# Editing a minibinder against a Propionibacterium pyrophosphorylase

The target is a pyrophosphorylase from Propionibacterium australiense, or possibly one domain of it. Its site consists of helical surfaces and a connecting loop.

Target sequence: MNSINQIRSTTNGGLSNELTELKTCGETLCDKNNWDGPLADKFRSDTWPATRTALDQMVEKLNELQQQTSQIQQAIMSAGGSTA

Starting 66-residue minibinder: STREAAEEPLRKVLKVMSLLAASGIKSSAATNLMRNLINLRDLLIEIIPEQREKEAAEAGGGGPNN

Predicted starting complex, target first:
Amino acid sequence: MNSINQIRSTTNGGLSNELTELKTCGETLCDKNNWDGPLADKFRSDTWPATRTALDQMVEKLNELQQQTSQIQQAIMSAGGSTA
Amino acid sequence: STREAAEEPLRKVLKVMSLLAASGIKSSAATNLMRNLINLRDLLIEIIPEQREKEAAEAGGGGPNN
């Protein structure tokens, strides 16, 4: 059960939060008022859209993993043996 | 500033890459995200030297040897 708790902790606190914060940072960097030039054009047109899609897909995966972890935790509690 | 605007995302990319690797999640979503973060990291690293050269040119008015 340690691996399940480790996955749940990662999805609930650290990784999911950082994914969301990174999305905010990237959207801010897409603003031409903050960054302009040939690298900024590549970022806005290519690198960031691909990364944003991957971030969104990873958030969805984390939601799926958290749901599976919660189902396993519930089954453990229903078996009458919450581990101390 | 442009340099400051890029440093925060770079720091976040490195943090996310560390957490993603530590998570042990083995899925196509995790693999695809890591690949995209590596590309983003490399792009952001290129910003810092480019901006530093611009700042030096503006501050120096004629380059480092003038």

The binder's first helix lies along target Leu15, Glu18, Leu22, Cys25 and Leu29. Its second runs from target Met58 past Thr47 and Phe43 to Trp35 in the loop.

All structures and effects on binding are computed predictions, not measurements. Each step edits the baseline, the best binder so far.

## Leu20→Tyr and Leu43→Asp

Within the binder, these edits decrease predicted affinity. Leu20, in the first helix, rests on target Met58, whereas tyrosine only grazes target Leu15. In the second helix, Asp43 gains a salt bridge to target Lys42 and a hydrogen bond to target Thr47, but loses leucine's packing on target Leu39 and Phe43. The polar gains apparently cannot repay the hydrophobic losses.

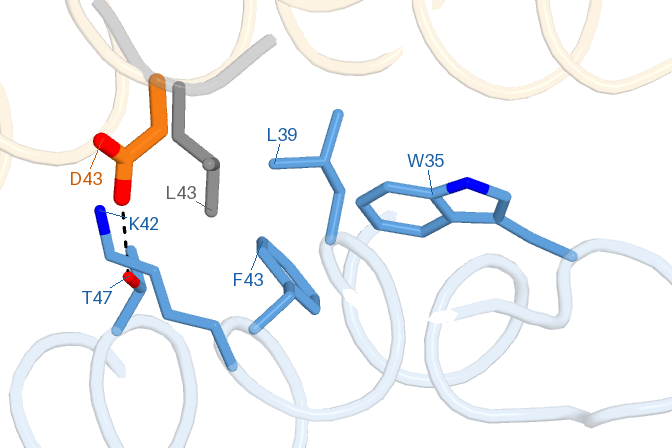
Leu43→Asp, with the old side chain gray, the new orange, and target residues including Leu39, Lys42, Phe43 and Thr47 blue. Throughout, dashed lines are the polar contacts of just the one model drawn; the text counts only contacts that most of the models share.

## Thr31→Val and Gln51→Glu

Put simply, the edited binder is predicted to stick about as before. Neither second-helix position holds a steady target contact before or after, and the baseline stays.

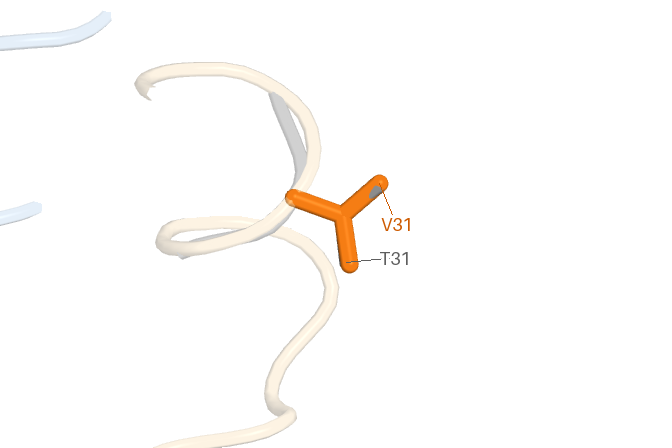
Thr31→Val, with no target residue nearby.

## Glu8→Met and Leu19→Met

Following these first-helix edits, modelled binding is essentially unaltered. Met8 largely loses touch with target Cys25, while Met19 keeps target Leu15 and Glu18 and adds Gly14. Neither is retained.

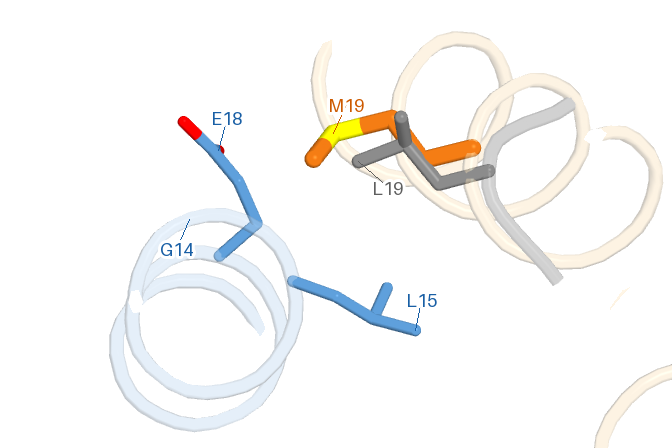
Leu19→Met beside target Gly14, Leu15 and Glu18.

## Ala30→His and Leu43→Lys

This second-helix pair lowers predicted affinity and is dropped. His30 only brushes target Met58, where alanine packs, and Lys43 keeps target Thr47 but loses Leu39 and Phe43. Either charge at position 43 thus sheds the same hydrophobic contacts, although neither is tested alone.

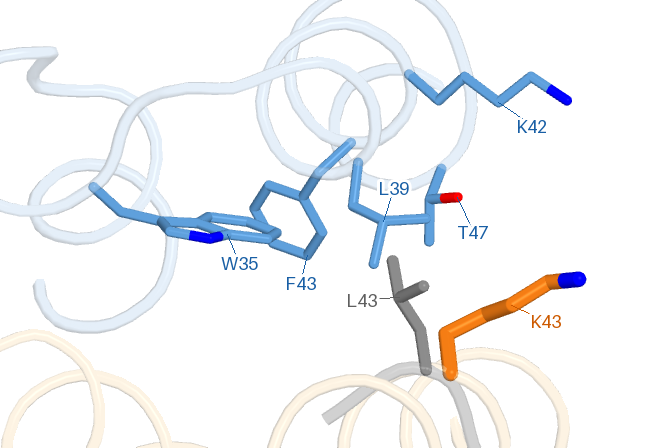
Leu43→Lys beside target Leu39, Phe43 and Thr47.

## Lys15→Arg and Gly60→Ala

With these edits, the binder is expected to stick more tightly. In the first helix, Arg15 keeps lysine's packing on target Glu18 and adds a salt bridge, for which its guanidinium group is well suited. Position 60 makes no lasting contact, but alanine may steady the second helix. Either could contribute, and both enter the baseline.

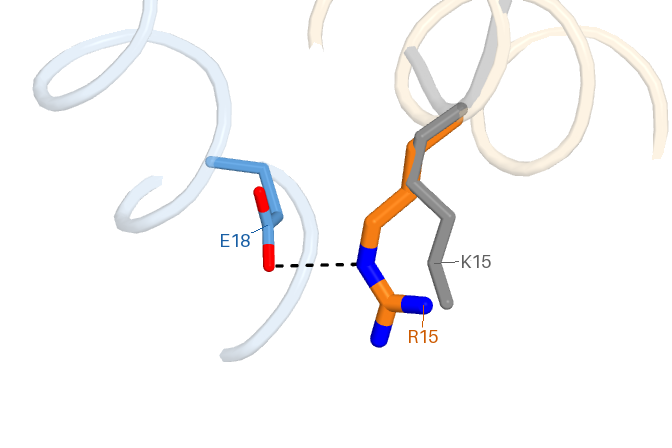
Lys15→Arg beside target Glu18.

## Leu20→Arg, Gln51→Tyr and Glu55→Lys

After these edits, computed binding is reduced, so the baseline stands. Arg20, like tyrosine earlier, leaves target Met58 and merely skims target Leu15. Tyr51 loses a faint contact with target Trp35, and position 55 remains off the interface. Losing leucine's fit against methionine is a plausible cause.

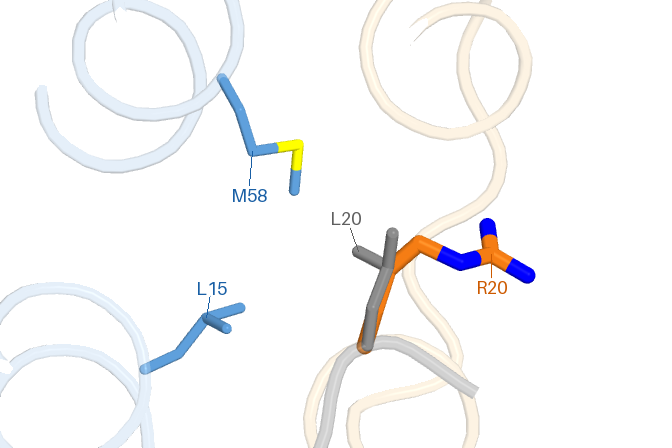
Leu20→Arg beside target Leu15 and Met58.

## Ala6→Met and Leu44→Lys

Together, these edits greatly decrease predicted affinity and are discarded. In the first helix, Met6 packs against target Leu29 and Trp35, where alanine hardly reaches Leu29. In the second, Lys44 gives up leucine's contact with target Trp35. Replacing that ring's hydrophobic partner with a charge probably outweighs methionine's gains.

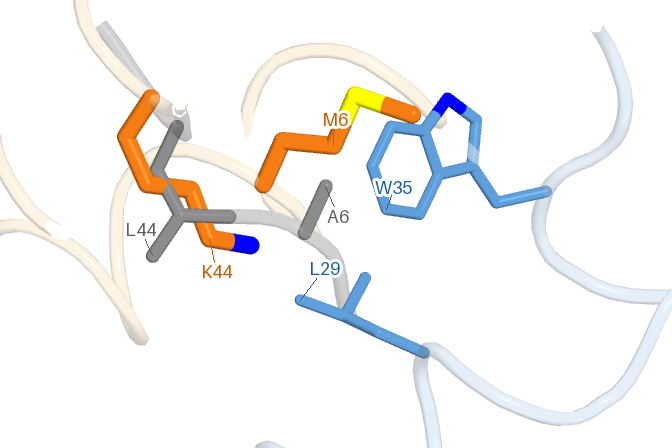
Ala6→Met and Leu44→Lys beside target Leu29 and Trp35.

## Ser27→Lys

This edit is predicted to make the binder stick far less tightly, and serine stays. Ser27, in the binder's loop, lies at the edge of contact with target Lys61. Repulsion between lysines is possible, but the variant cannot be placed reliably on the target, so no contacts confirm it.

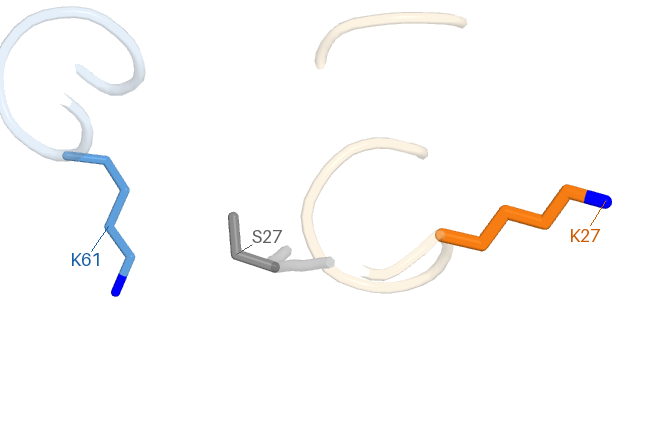
Ser27→Lys laid onto the baseline's pose, near target Lys61.

## Val13→Pro and Leu44→Val

Following this pair, modelled binding is sharply reduced, and neither edit is kept. Pro13 still meets target Leu22, but proline lacks the backbone hydrogen-bond donor needed in mid-helix. The shorter Val44 loses target Trp35, and binder Leu40 loses target Trp48. Helix strain and lost packing may both matter.

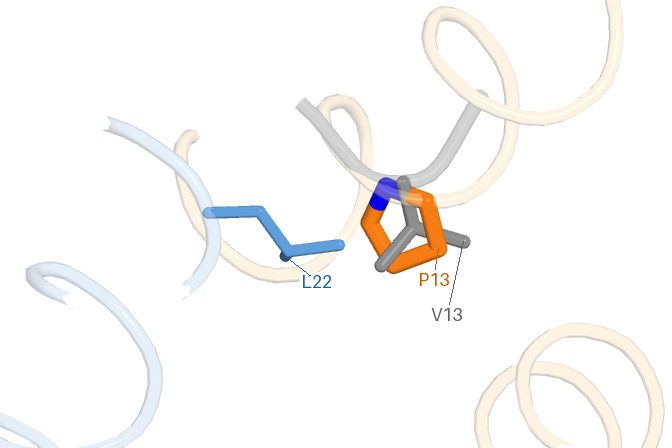
Val13→Pro beside target Leu22.

## Glu8→Asp, Arg15→Tyr and Leu20→Pro

These first-helix edits cut predicted affinity severely and are dropped. The original residues contact target Cys25, Glu18 and Met58, respectively, while the variant has no dependable bound arrangement. Removing arginine's charge and putting proline at a helical packing position are both reasonable suspects.

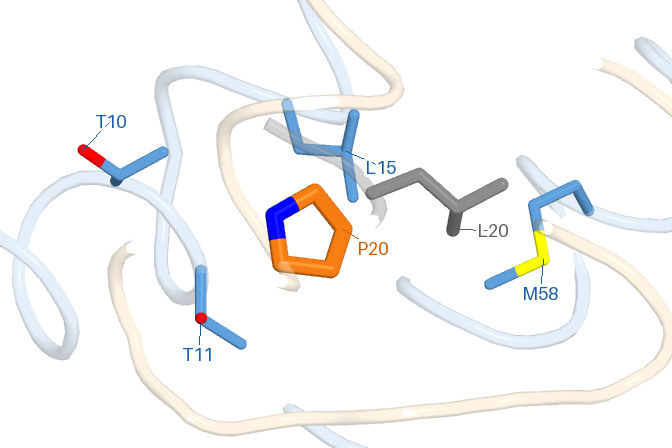
Leu20→Pro laid onto the baseline's pose, near target Leu15 and Met58.

## Pro9→Val

Put simply, this edit makes the binder stick more tightly in the prediction. Valine covers target Cys25 and Leu29 just as proline does, and binder Ala5 now reaches target Leu29. Restoring a backbone hydrogen bond may regularize the first helix while keeping its face hydrophobic. Val9 joins the baseline.

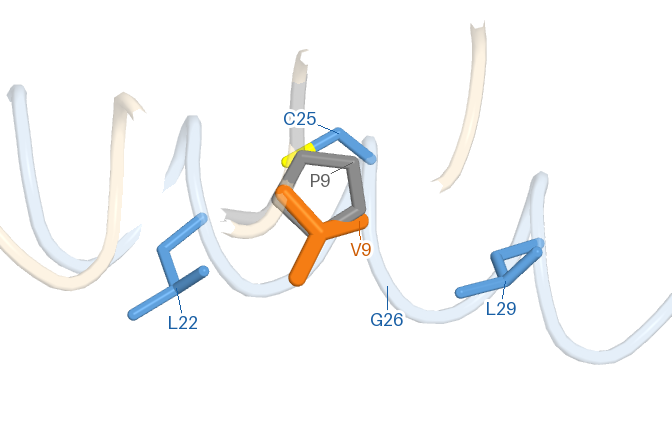
Pro9→Val beside target Cys25 and Leu29.

## Glu46→Gln

After this edit, computed binding is about the same. Both side chains lean from the second helix onto target Leu39, suggesting that charge matters little here. Glutamate stays.

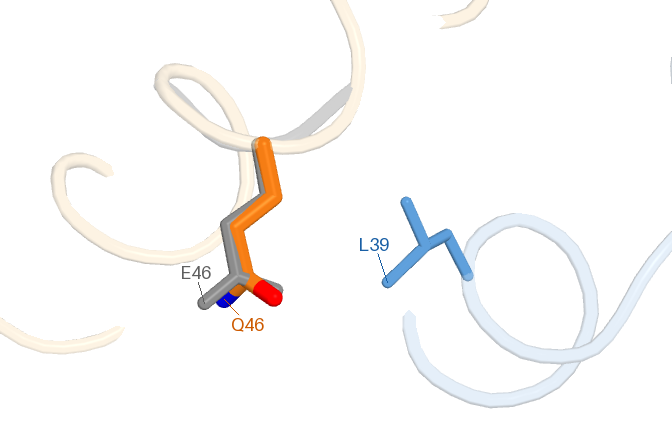
Glu46→Gln beside target Leu39.

## Val9→Leu, Ser27→Thr and Asn36→Arg

These edits do not appreciably alter predicted affinity and are not adopted. Leu9 keeps target Cys25 and trades target Leu29 for Leu22, Gly26 and Phe43. Thr27 retains target Lys61, and Arg36 retains target Ala50, Thr51 and Ala54. Binder Leu19 and Leu20 lose target Leu15 and Met58, respectively, perhaps offsetting any gain.

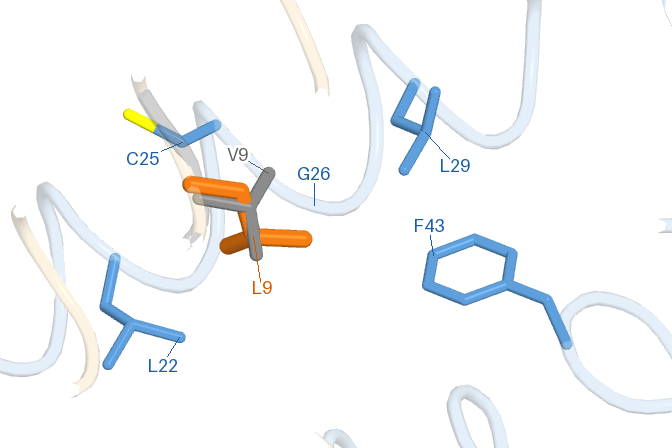
Val9→Leu among target Leu22, Cys25, Gly26, Leu29 and Phe43.

## Ala30→Arg, Leu33→Phe and Leu40→Tyr

With these second-helix edits, the binder is expected to stick much less tightly, and the baseline stands. All three keep their partners: target Met58 for Arg30, target Ala54, Leu55 and Met58 for Phe33, and target Phe43, Thr47, Trp48 and Thr51 for Tyr40. Phe33 also reaches target Leu19, while binder Val13 loses target Leu22. The contacts hardly explain so large a drop, though added bulk may wedge the helices apart.

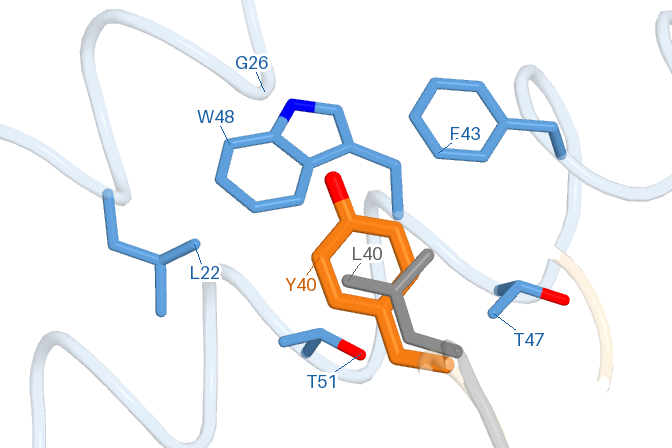
Leu40→Tyr among target Phe43, Thr47, Trp48 and Thr51.

## Thr2→Ile

Following this edit, modelled binding is effectively unchanged. At the start of the first helix, isoleucine keeps target Trp35 and exchanges a hydrogen bond to target Asn34 for packing against target Lys32 and Asn34. The trade seems even, and threonine remains.

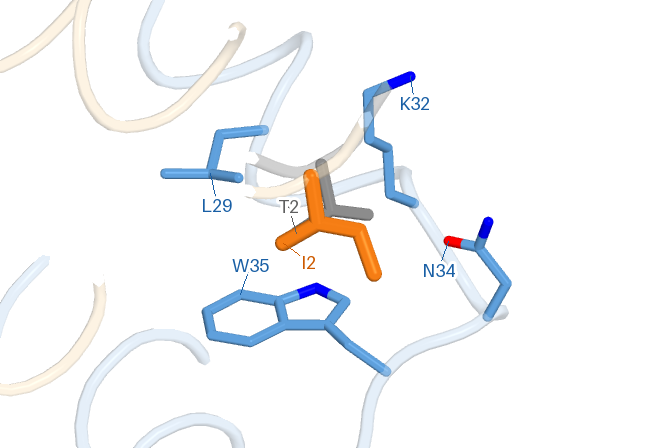
Thr2→Ile beside target Lys32, Asn34 and Trp35.

## Ala21→Pro and Asn36→Lys

This pair leaves predicted affinity about level and is set aside. Lys36 lies on target Ala50, Thr51 and Ala54, as asparagine does. Position 21 has no stable target contact and sits near the first helix's end, where proline may be easier to accommodate.

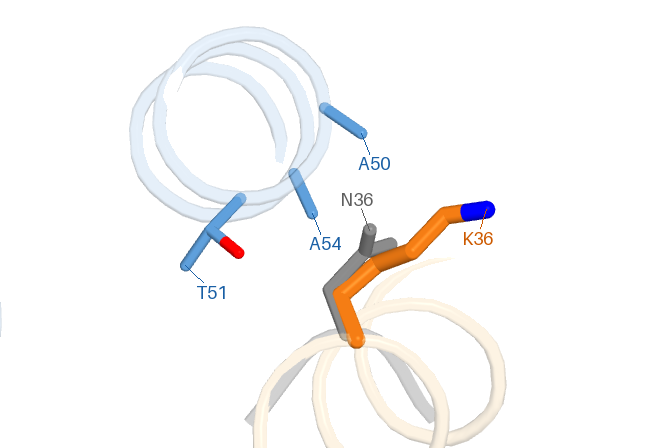
Asn36→Lys beside target Ala50, Thr51 and Ala54.

## Glu8→His

Here the binder is predicted to stick much as before, so glutamate stays. Histidine preserves the contact with target Cys25. Taken with the methionine variant, this suggests a tolerant position.

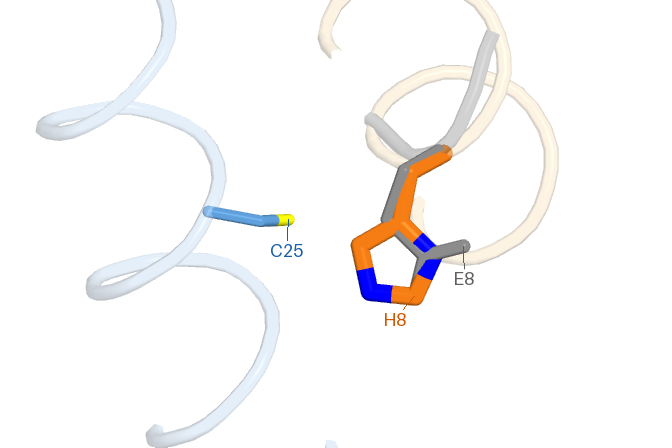
Glu8→His beside target Cys25.

## Ala5→Asp, Val13→Ala and Pro49→Ala

After these edits, computed binding is enhanced. In the first helix, Asp5 exchanges packing on target Leu29 for a salt bridge with target Lys32, and the smaller Ala13 still touches target Leu22. Position 49 stays off the interface, but removing proline may stabilize the second helix. All three are carried forward, with their separate contributions unresolved.

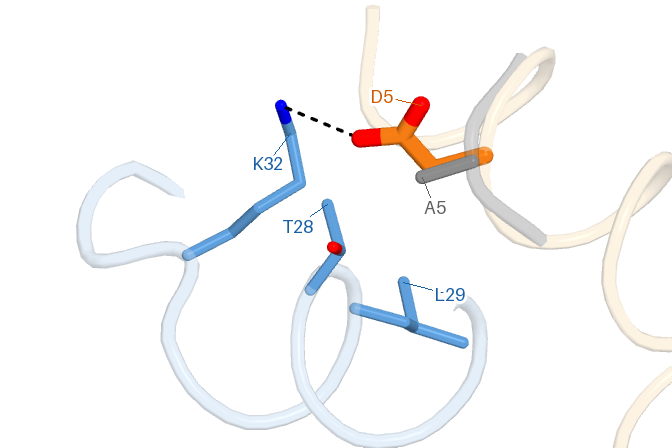
Ala5→Asp beside target Thr28, Leu29 and Lys32.

## Asn36→Val

Within the binder, this edit does not noticeably alter predicted affinity. Valine keeps target Thr51 but loses Ala50 and Ala54, suggesting that those contacts contribute little. Asparagine remains.

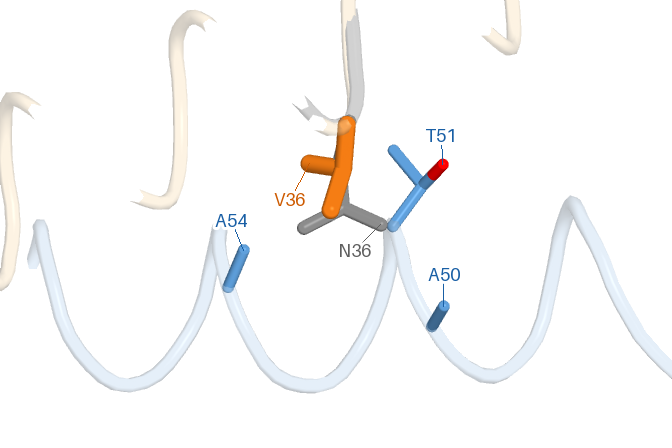
Asn36→Val beside target Ala50, Thr51 and Ala54.

## The resulting design and what the target wants

The best design carries Ala5→Asp, Pro9→Val, Val13→Ala, Lys15→Arg, Pro49→Ala and Gly60→Ala. It is predicted to bind far better than the start, with a confidently modelled interface.

Final sequence: STREDAEEVLRKALRVMSLLAASGIKSSAATNLMRNLINLRDLLIEIIAEQREKEAAEAAGGGPNN

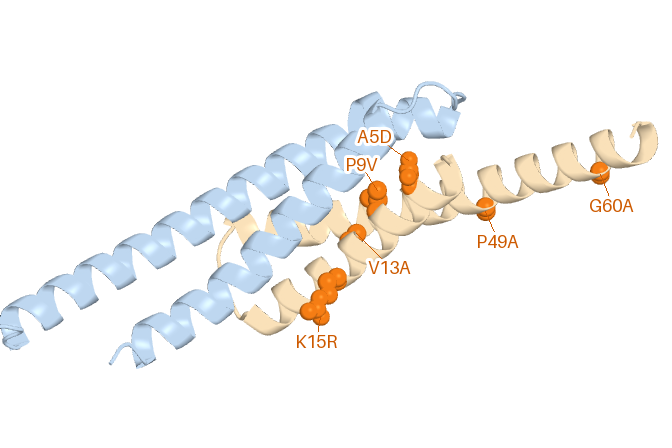
The final complex, with the target pale blue, the binder pale orange and the changed side chains as orange spheres.

The predictions favor an aliphatic core: binder Leu20 and Leu33 against target Met58, binder Leu40 and Leu43 around target Phe43 and Thr47, and binder Ile47 against target Trp35. They also favor keeping binder Leu44, since both variants replacing it fare far worse, albeit alongside other edits. Compact nonpolar residues at binder positions 9, 13 and 16 suit the surface around target Leu22, Cys25 and Leu29.

Around this core, the favored design pairs binder Asp5, Lys12 and Arg15 with the opposite charges of target Lys32, Glu21 and Glu18. Binder positions 2, 8, 36 and 46 tolerate some variety.

The predictions argue against lysine at binder position 27 and proline at 9. Less directly, combined edits warn against charges at 20, 43 and 44, proline at 13 and 20, and added bulk across 30, 33 and 40.